Designing a Nanobody Against a Tepidibacter Sigma Factor

The target was a sigma-70 family RNA polymerase sigma factor from Tepidibacter, possibly a single domain of it.

Target sequence: MKRKNNDTYKKTEWMLYNYKMLKVSVENLKSEIQELKMDTVGTGAIRYDREKTSPTYNIVCTTEEEAIANIERISKLEKQIMKTQNKIDKIDRGLSALNEEERTIIESRYIKGLQWWQVAGIVKYSERWCREKRKGAIEKMAIGLFGDTSVLVPHFLGKRLYYCIIKKLPKTIYDN

Starting nanobody, numbered sequentially along the chain: EVQLVESGGGLVQAGGSLRLSCVASGIIDEFNFLAWYRQPPGNERDWVATIGNSVKDYADSVKGRFTVSRDNAKNTLYLQMNSLEPEDTATYYCWDFDEDIWGQGTLVTVSS

Modelled complex:
């Protein structure tokens, strides 16, 4: 039955289509962090912009609250960078596991965005052959990307195999 | 469980514009990757656009004509489609990659 493989097949295709975007995302998140760090460094000064006789409590509270919010945002961005980089690393490892023909087909079609007639011209095979090789390559990558994590070991290790089949829906039990 | 519902499809003349909406039944993580796909009649479902993690990206066939956006406060994903062509005729689906949840689709028909 290909139902489980079909889901991971689609996720693999998405990762390949969006491989360049994932790299750009990491750079954008890093830039956002640098902007927040510059703002945080600048928040140490107290501003007395309207009246000299007393410091404005609201100005100090706003600056401190802004600094705390920036630090919390930086932490969230750092976690997301790590998650996104992990996706990129998985794609890289999956591509390295393909043979040269498979890799050329996948990179040309999904990463470079070439049409099948162009891919066929590069590898010197028919479009049909390329599509067949593409299917096998994606299946191979999907196993490497999701094979270990898609195995329901907690449900399978028990002698309640039909429990695992019945409980394959409860994603709320698993933290993610 | 979060569900996705597309709307905004319909019949439009070539050169026209449509705005598709995809409303989530619950809160979607701001960092989730959300995507639009389309399935032309008799063809496979093709990727159109992605938004998430401070990036947007588009298939070459729609660059410059389509814009993806999201409103986190409304849990809504949008696809603004301009300069529509008959080749854009398809059922459009939204997809949450991280939750692996698809919407039911909304039909867009572009007449010449």
């Amino acid at each position: 039955m290909k139902r489980k493989n079909n889901d991971t097949y689609k996720k693999t295709e998405w990762m390949l289509y969006n491989y360049k975007m994932l790299k750009v995302s990491v750079e954008n998140l890093k830039s956002e962090i640098q902007e927040l760090k510059m703002d945080t460094v600048g928040t140490g000064a107290i501003r007395y912009d309207r009246e000299k006789t007393s410091p404005t409590y609201n100005i100090v509270c706003t600056t401190e609250e802004e600094a705390i919010a920036n630090i919390e945002r930086i932490s969230k961005l750092e976690k997301q960078i790590m998650k996104t980089q992990n996706k990129i690393d998985k794609i890289d490892r999956g591509l390295s596991a393909l043979n040269e023909e498979e890799r050329t087909i996948i990179e040309s079609r999904y990463i470079k965005g070439l049409q099948w007639w162009q891919v066929a011209g590069i590898v010197k095979y028919s479009e049909r052959w390329c599509r067949e090789k593409r299917k096998g390559a994606i299946e191979k990558m999907a196993i490497g990307l999701f094979g270990d994590t898609s195995v329901l070991v907690p449900h399978f290790l028990g002698k309640r195999l039909y429990y695992c089949i019945i409980k394959k829906l409860p994603k709320t039990i698993y933290d993610n | 469980e979060v569900q996705l519902v597309e709307s905004g499809g319909g019949l439009v003349q070539a050169g026209g514009s449509l705005r598709l909406s995809c409303v989530a039944s619950g809160i979607i993580d701001e960092f989730n990757f959300l995507a639009w796909y389309r399935q032309p009649p008799g063809n496979e479902r093709d990727w159109v656009a992605t938004i998430g993690n401070s990036v947007k990206d588009y298939a070459d066939s729609v660059k410059g004509r389509f814009t993806v956006s999201r409103d986190n406060a409304k849990n809504t994903l949008y696809l603004q489609m301009n300069s529509l062509e008959p080749e854009d005729t398809a059922t459009y689906y939204c997809w949450d990659f991280d939750e692996d949840i698809w919407g039911q689709g909304t039909l867009v028909t572009v007449s010449s």

All structures and binding outcomes described here came from computational prediction and were not measured.

The first trial, F97L/D100Y, was predicted to diminish binding. In CDR3, F97 had rested against the target's K11, W14 and M15, and leucine kept only W14 and M15. Tyrosine at 100 removed a negative charge near the target's D7 and reached F146, but the pose shifted and the binder's F33 lost contact with W14. The starting design remained the parent sequence.

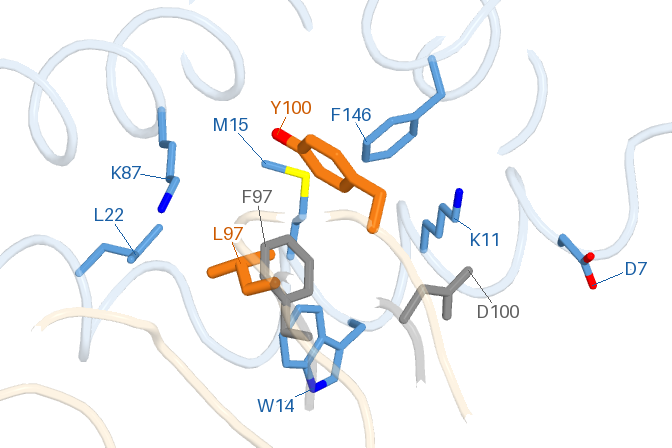
F97L/D100Y near the target's K11, W14, M15 and F146, with old side chains in gray, new ones in orange and target residues in blue. Here and below, any dashes link polar atoms that lie close in one sampled model; the text goes by what most predictions agree on, which may be fewer bonds.

F31S, in CDR1, was disfavored by the calculation. Phenylalanine had lain against the target's L77 and Q80, whereas serine reached only Q80. The lost hydrophobic contact with L77 was the likely cost.

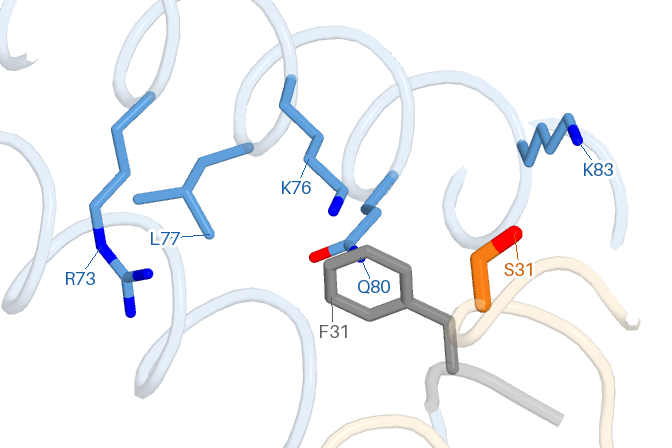
F31S near the target's L77 and Q80.

With V55L/D98E, the modelled interaction got stronger. L55, in CDR2, touched the same target residues as valine had (M21, V24 and S25), and E98, in CDR3, preserved the salt bridge to the target's K87. The longer side chains may have fitted better, but the unchanged contacts did not explain the gain. Both mutations entered the parent sequence.

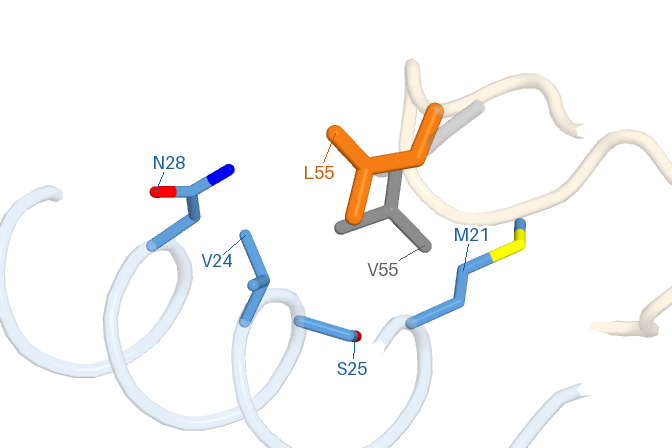
V55L near the target's M21, V24 and S25.

The F33P/D100N variant was predicted to bind far worse, and it could not be placed reliably on the target. F33, in CDR1, had covered the target's W14, M21 and L22, while D100 had only grazed K11. Exchanging a broad aromatic ring for a small, backbone-constraining proline was the more plausible cause, although the mutations were not separated.

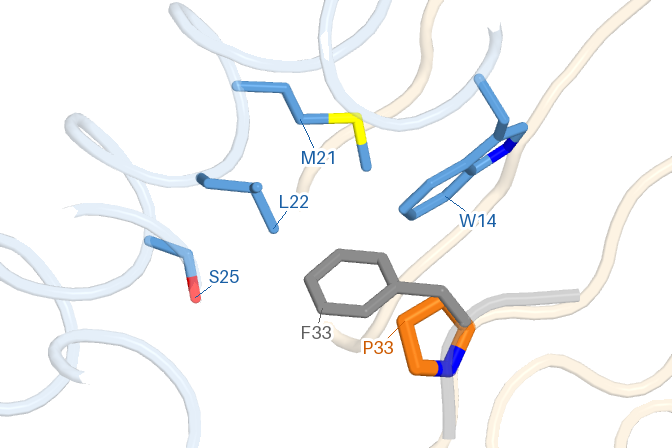
F33P, laid onto the earlier design's pose, near the target's W14, M21 and L22.

F31G weakened the modelled interaction. Without a side chain, this position lost the target's L77 and hardly met Q80, which again suggested that the site needed nonpolar bulk.

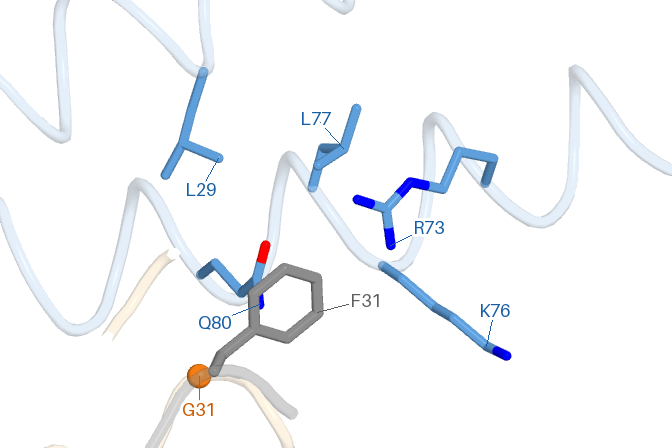
F31G near the target's L77 and Q80.

The calculation strongly disfavored F31S/T50L, for which it found no dependable binding arrangement. In the parent sequence, T50 of CDR2 sat against the target's W14 and N18 and hydrogen-bonded to both, which a leucine side chain cannot do. F31S alone had been less damaging in an earlier background, so T50L probably added to the loss.

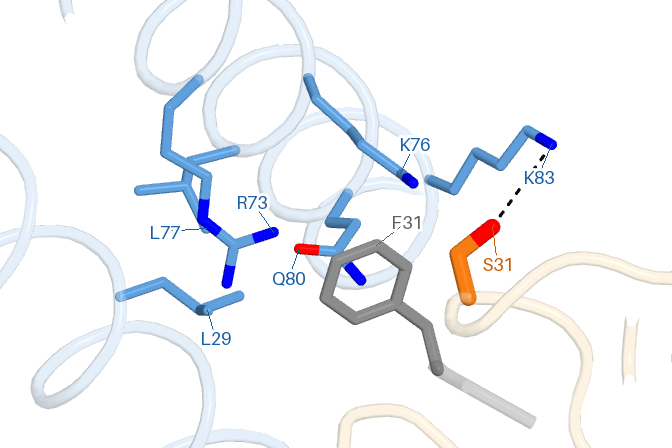
F31S near the target's L77, Q80 and K83.

S54G/D57N, both in CDR2, was predicted to boost binding. Neither serine nor glycine at 54 made a lasting contact with the target. D57 had only brushed the target's Y17, N18 and M21, but N57 formed hydrogen bonds to N18 and the backbone of Y17. An amide can donate hydrogen bonds where a carboxylate cannot, which may explain the gain, though glycine could also have helped the loop's shape. The pair was carried forward.

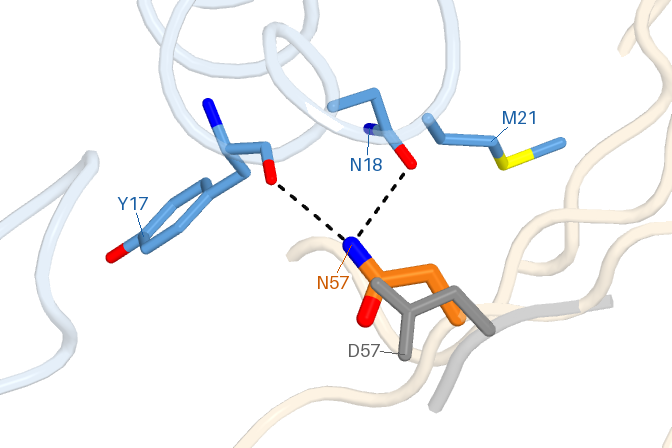
D57N near the target's Y17, N18 and M21.

The modelled interaction became much weaker with T50L/L55V. Leucine at 50 lost threonine's hydrogen bonds to the target's W14 and N18 and touched only N18, while valine at 55 no longer reached S25. The binder's F33 also lost W14 and M21, and its F97 came away from K11. Both trials containing T50L had thus fared badly, suggesting a need for a small polar residue there.

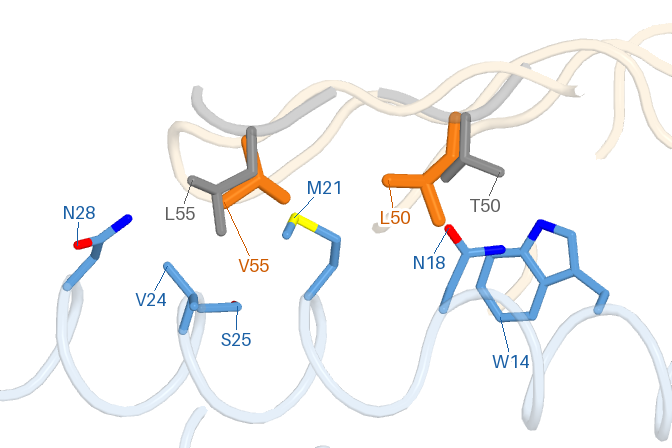
T50L/L55V near the target's W14, N18, M21, V24 and S25.

F31Y/G52K was predicted to bind worse than the parent sequence. Tyrosine kept the target's L77 and Q80, added L29 and K76, and hydrogen-bonded to E32 and R73. In CDR2, K52 touched the target's S25, where glycine had made no persistent contact. However, the binder's N53 lost its hydrogen bond to S25, its F97 lost contact with K11, and its R45 came near the target's like-charged R3. These changes apparently outweighed the new contacts, though neither mutation could be singled out.

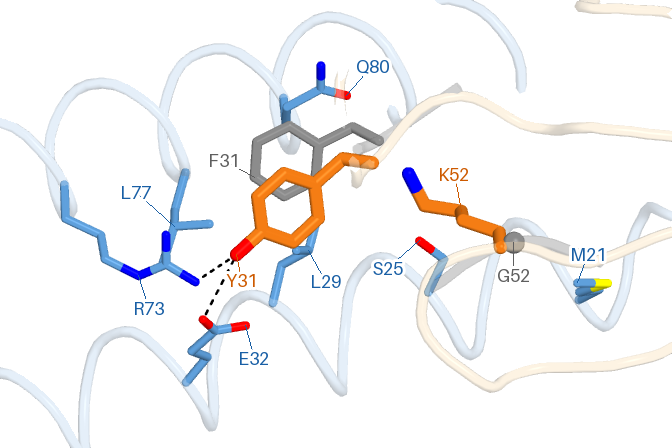
F31Y/G52K near the target's S25, L29, E32, R73, L77 and Q80.

On its own, N53G was predicted to diminish binding. This CDR2 asparagine had hydrogen-bonded to the target's S25, whereas glycine only skimmed S25 and N28. The polar side chain therefore seemed useful.

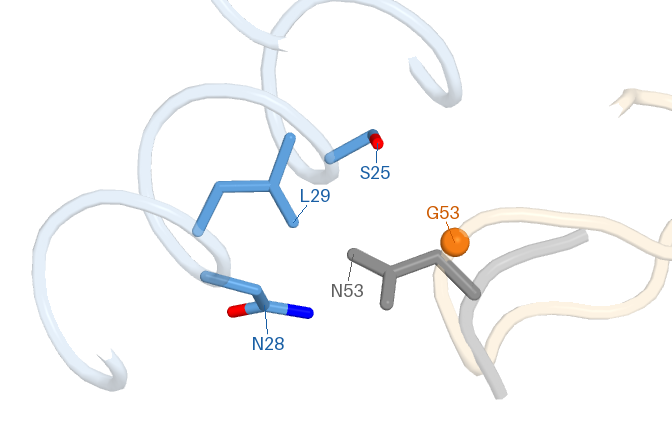
N53G near the target's S25, N28 and L29.

N53G/N57F was heavily disfavored by the calculation and yielded no trustworthy model of the complex. Because N53G alone had cost less in the same parent sequence, the further damage pointed to N57F. A phenyl ring cannot reproduce asparagine's hydrogen bonds to the target's Y17 and N18.

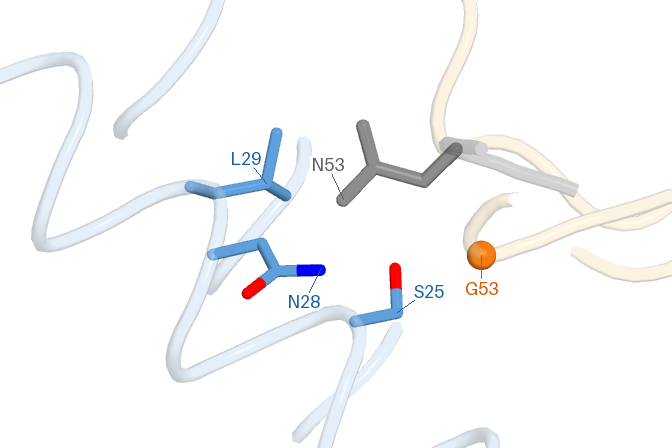
N53G, from the N53G/N57F variant, near the target's S25, N28 and L29.

The single mutation D100S strengthened the modelled interaction. Aspartate had made only a glancing contact with the target's K11, but serine hydrogen-bonded to it. Across the interface, the binder's N53 and the backbone of its F31 gained hydrogen bonds to the target's Q80, so the small hydroxyl side chain may have let the whole nanobody settle better. D100S joined the parent sequence.

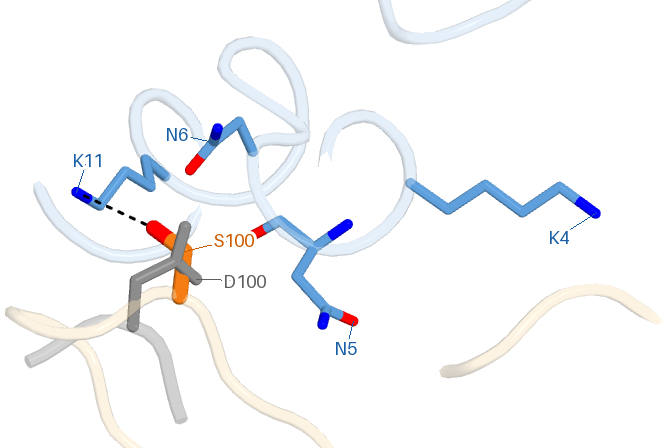
D100S near the target's N5, N6 and K11.

T50N/N57Y was predicted to diminish binding sharply. N50 retained the hydrogen bonds to the target's W14 and N18 but lost threonine's close fit against N18 and M21. Y57 still touched M21 but gave up the hydrogen bonds to Y17 and N18. The binder's W47 also parted from Y17, and its F31 lost the backbone bond to Q80. As with N57F, an aromatic ring seemed a poor substitute for the amide, although T50N may have shared the blame.

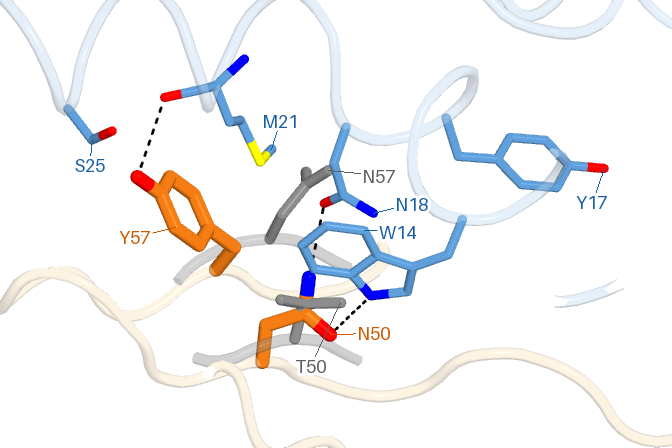
T50N/N57Y near the target's W14, Y17, N18 and M21.

The calculation disfavored F31H/E98D. Histidine kept phenylalanine's contacts with the target's L77 and Q80, and aspartate kept the salt bridge to K87, so the mutated positions offered no clear explanation. The visible losses lay elsewhere, in hydrogen bonds from the binder's N53 to the target's T84 and from the backbone of its F97 to K11.

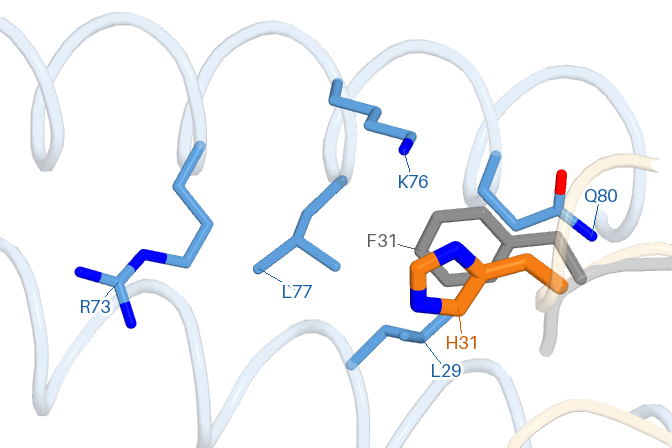
F31H near the target's L77 and Q80.

With F33V alone, the nanobody was predicted to bind far worse. Phenylalanine had spanned the target's W14, M21 and L22, but valine reached only W14, and the binder's F31 lost its backbone hydrogen bond to Q80. Hydrophobicity alone was evidently not enough, and the patch appeared to need the breadth of a ring.

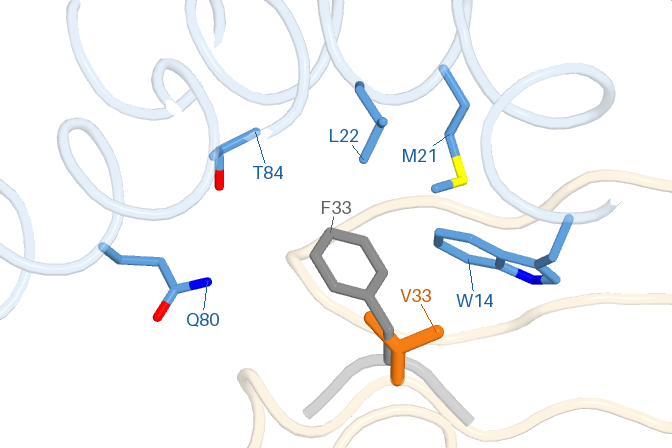
F33V near the target's W14, M21 and L22.

F97Y/I101L left predicted binding about the same. Tyrosine reproduced phenylalanine's contacts with the target's K11, W14, M15 and K87, including the backbone hydrogen bond to K11. Neither residue at 101, also in CDR3, engaged the target consistently. The added hydroxyl seemed to be tolerated, but the parent sequence was retained.

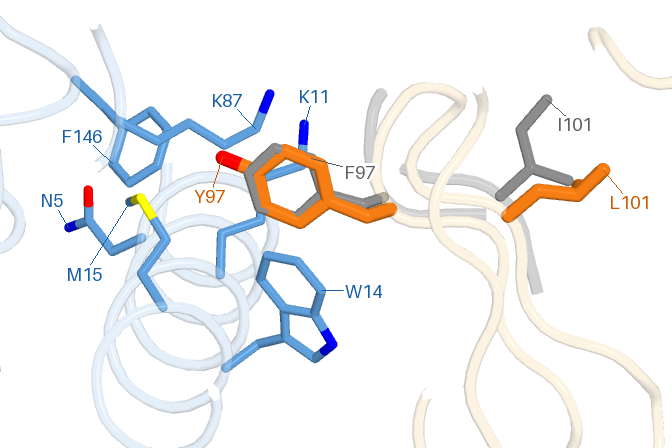
F97Y/I101L near the target's K11, W14, M15 and K87.

For F31S/F97D, the modelled interaction got weaker. S31 hydrogen-bonded to the target's K83 but lost L77 and the backbone bond to Q80. D97 formed salt bridges with the target's K11 and K87 and still touched W14, but lost M15. The binder's E44 gained a salt bridge to K10, while its N53 fitted less closely against S25 and Q80. The new polar contacts apparently did not make up for the two missing rings, although F31S had been unfavorable by itself and the effect of F97D remained uncertain.

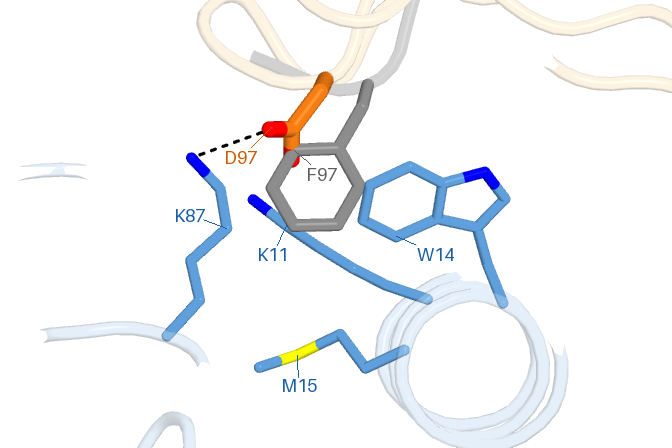
F97D near the target's K11, W14, M15 and K87.

The best design overall carried S54G/V55L/D57N/D98E/D100S. It was predicted to bind far better than the starting nanobody, and its interface was modelled with confidence.

Final sequence: EVQLVESGGGLVQAGGSLRLSCVASGIIDEFNFLAWYRQPPGNERDWVATIGNGLKNYADSVKGRFTVSRDNAKNTLYLQMNSLEPEDTATYYCWDFEESIWGQGTLVTVSS

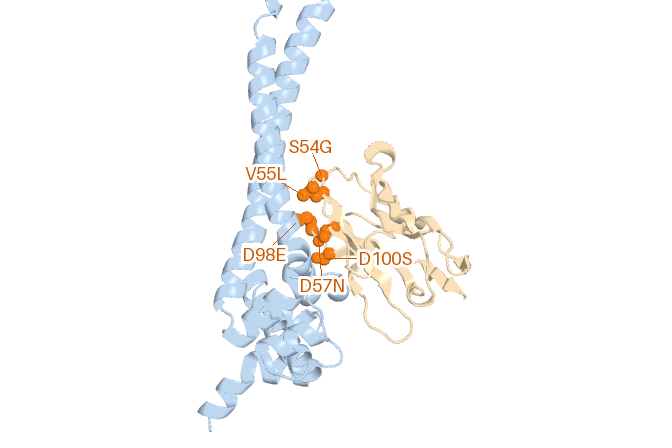
The final complex, with the target in pale blue, the binder in pale orange and side chains that differ from the start as orange spheres.

Against this target, the predictions favored aromatic and other nonpolar side chains laid over its helices. The binder's F33 covered the target's W14, M21 and L22, and F31 covered L77 and Q80. Phenylalanine or tyrosine at binder position 97, together with W95, met the target around K11 and W14, while the binder's L55 lay against M21, V24 and S25.

Among these contacts, the predictions favored compact hydrogen-bonding residues on the binder: T50 for the target's W14 and N18, N53 for S25, Q80 and T84, N57 for Y17 and N18, and S100 for K11. The binder's acidic E30 and E98 paired with the target's R73 and K87, although E30, like W95, was never varied.

The clearest changes to avoid were shrinking the binder's F33 or F31 and removing the side chain of N53. Leucine at 50 and aromatic rings at 57 also appeared only in strongly disfavored variants, though always with a second mutation. Extra hydrogen bonds or salt bridges did not ensure better predicted binding when established contacts were lost along the way.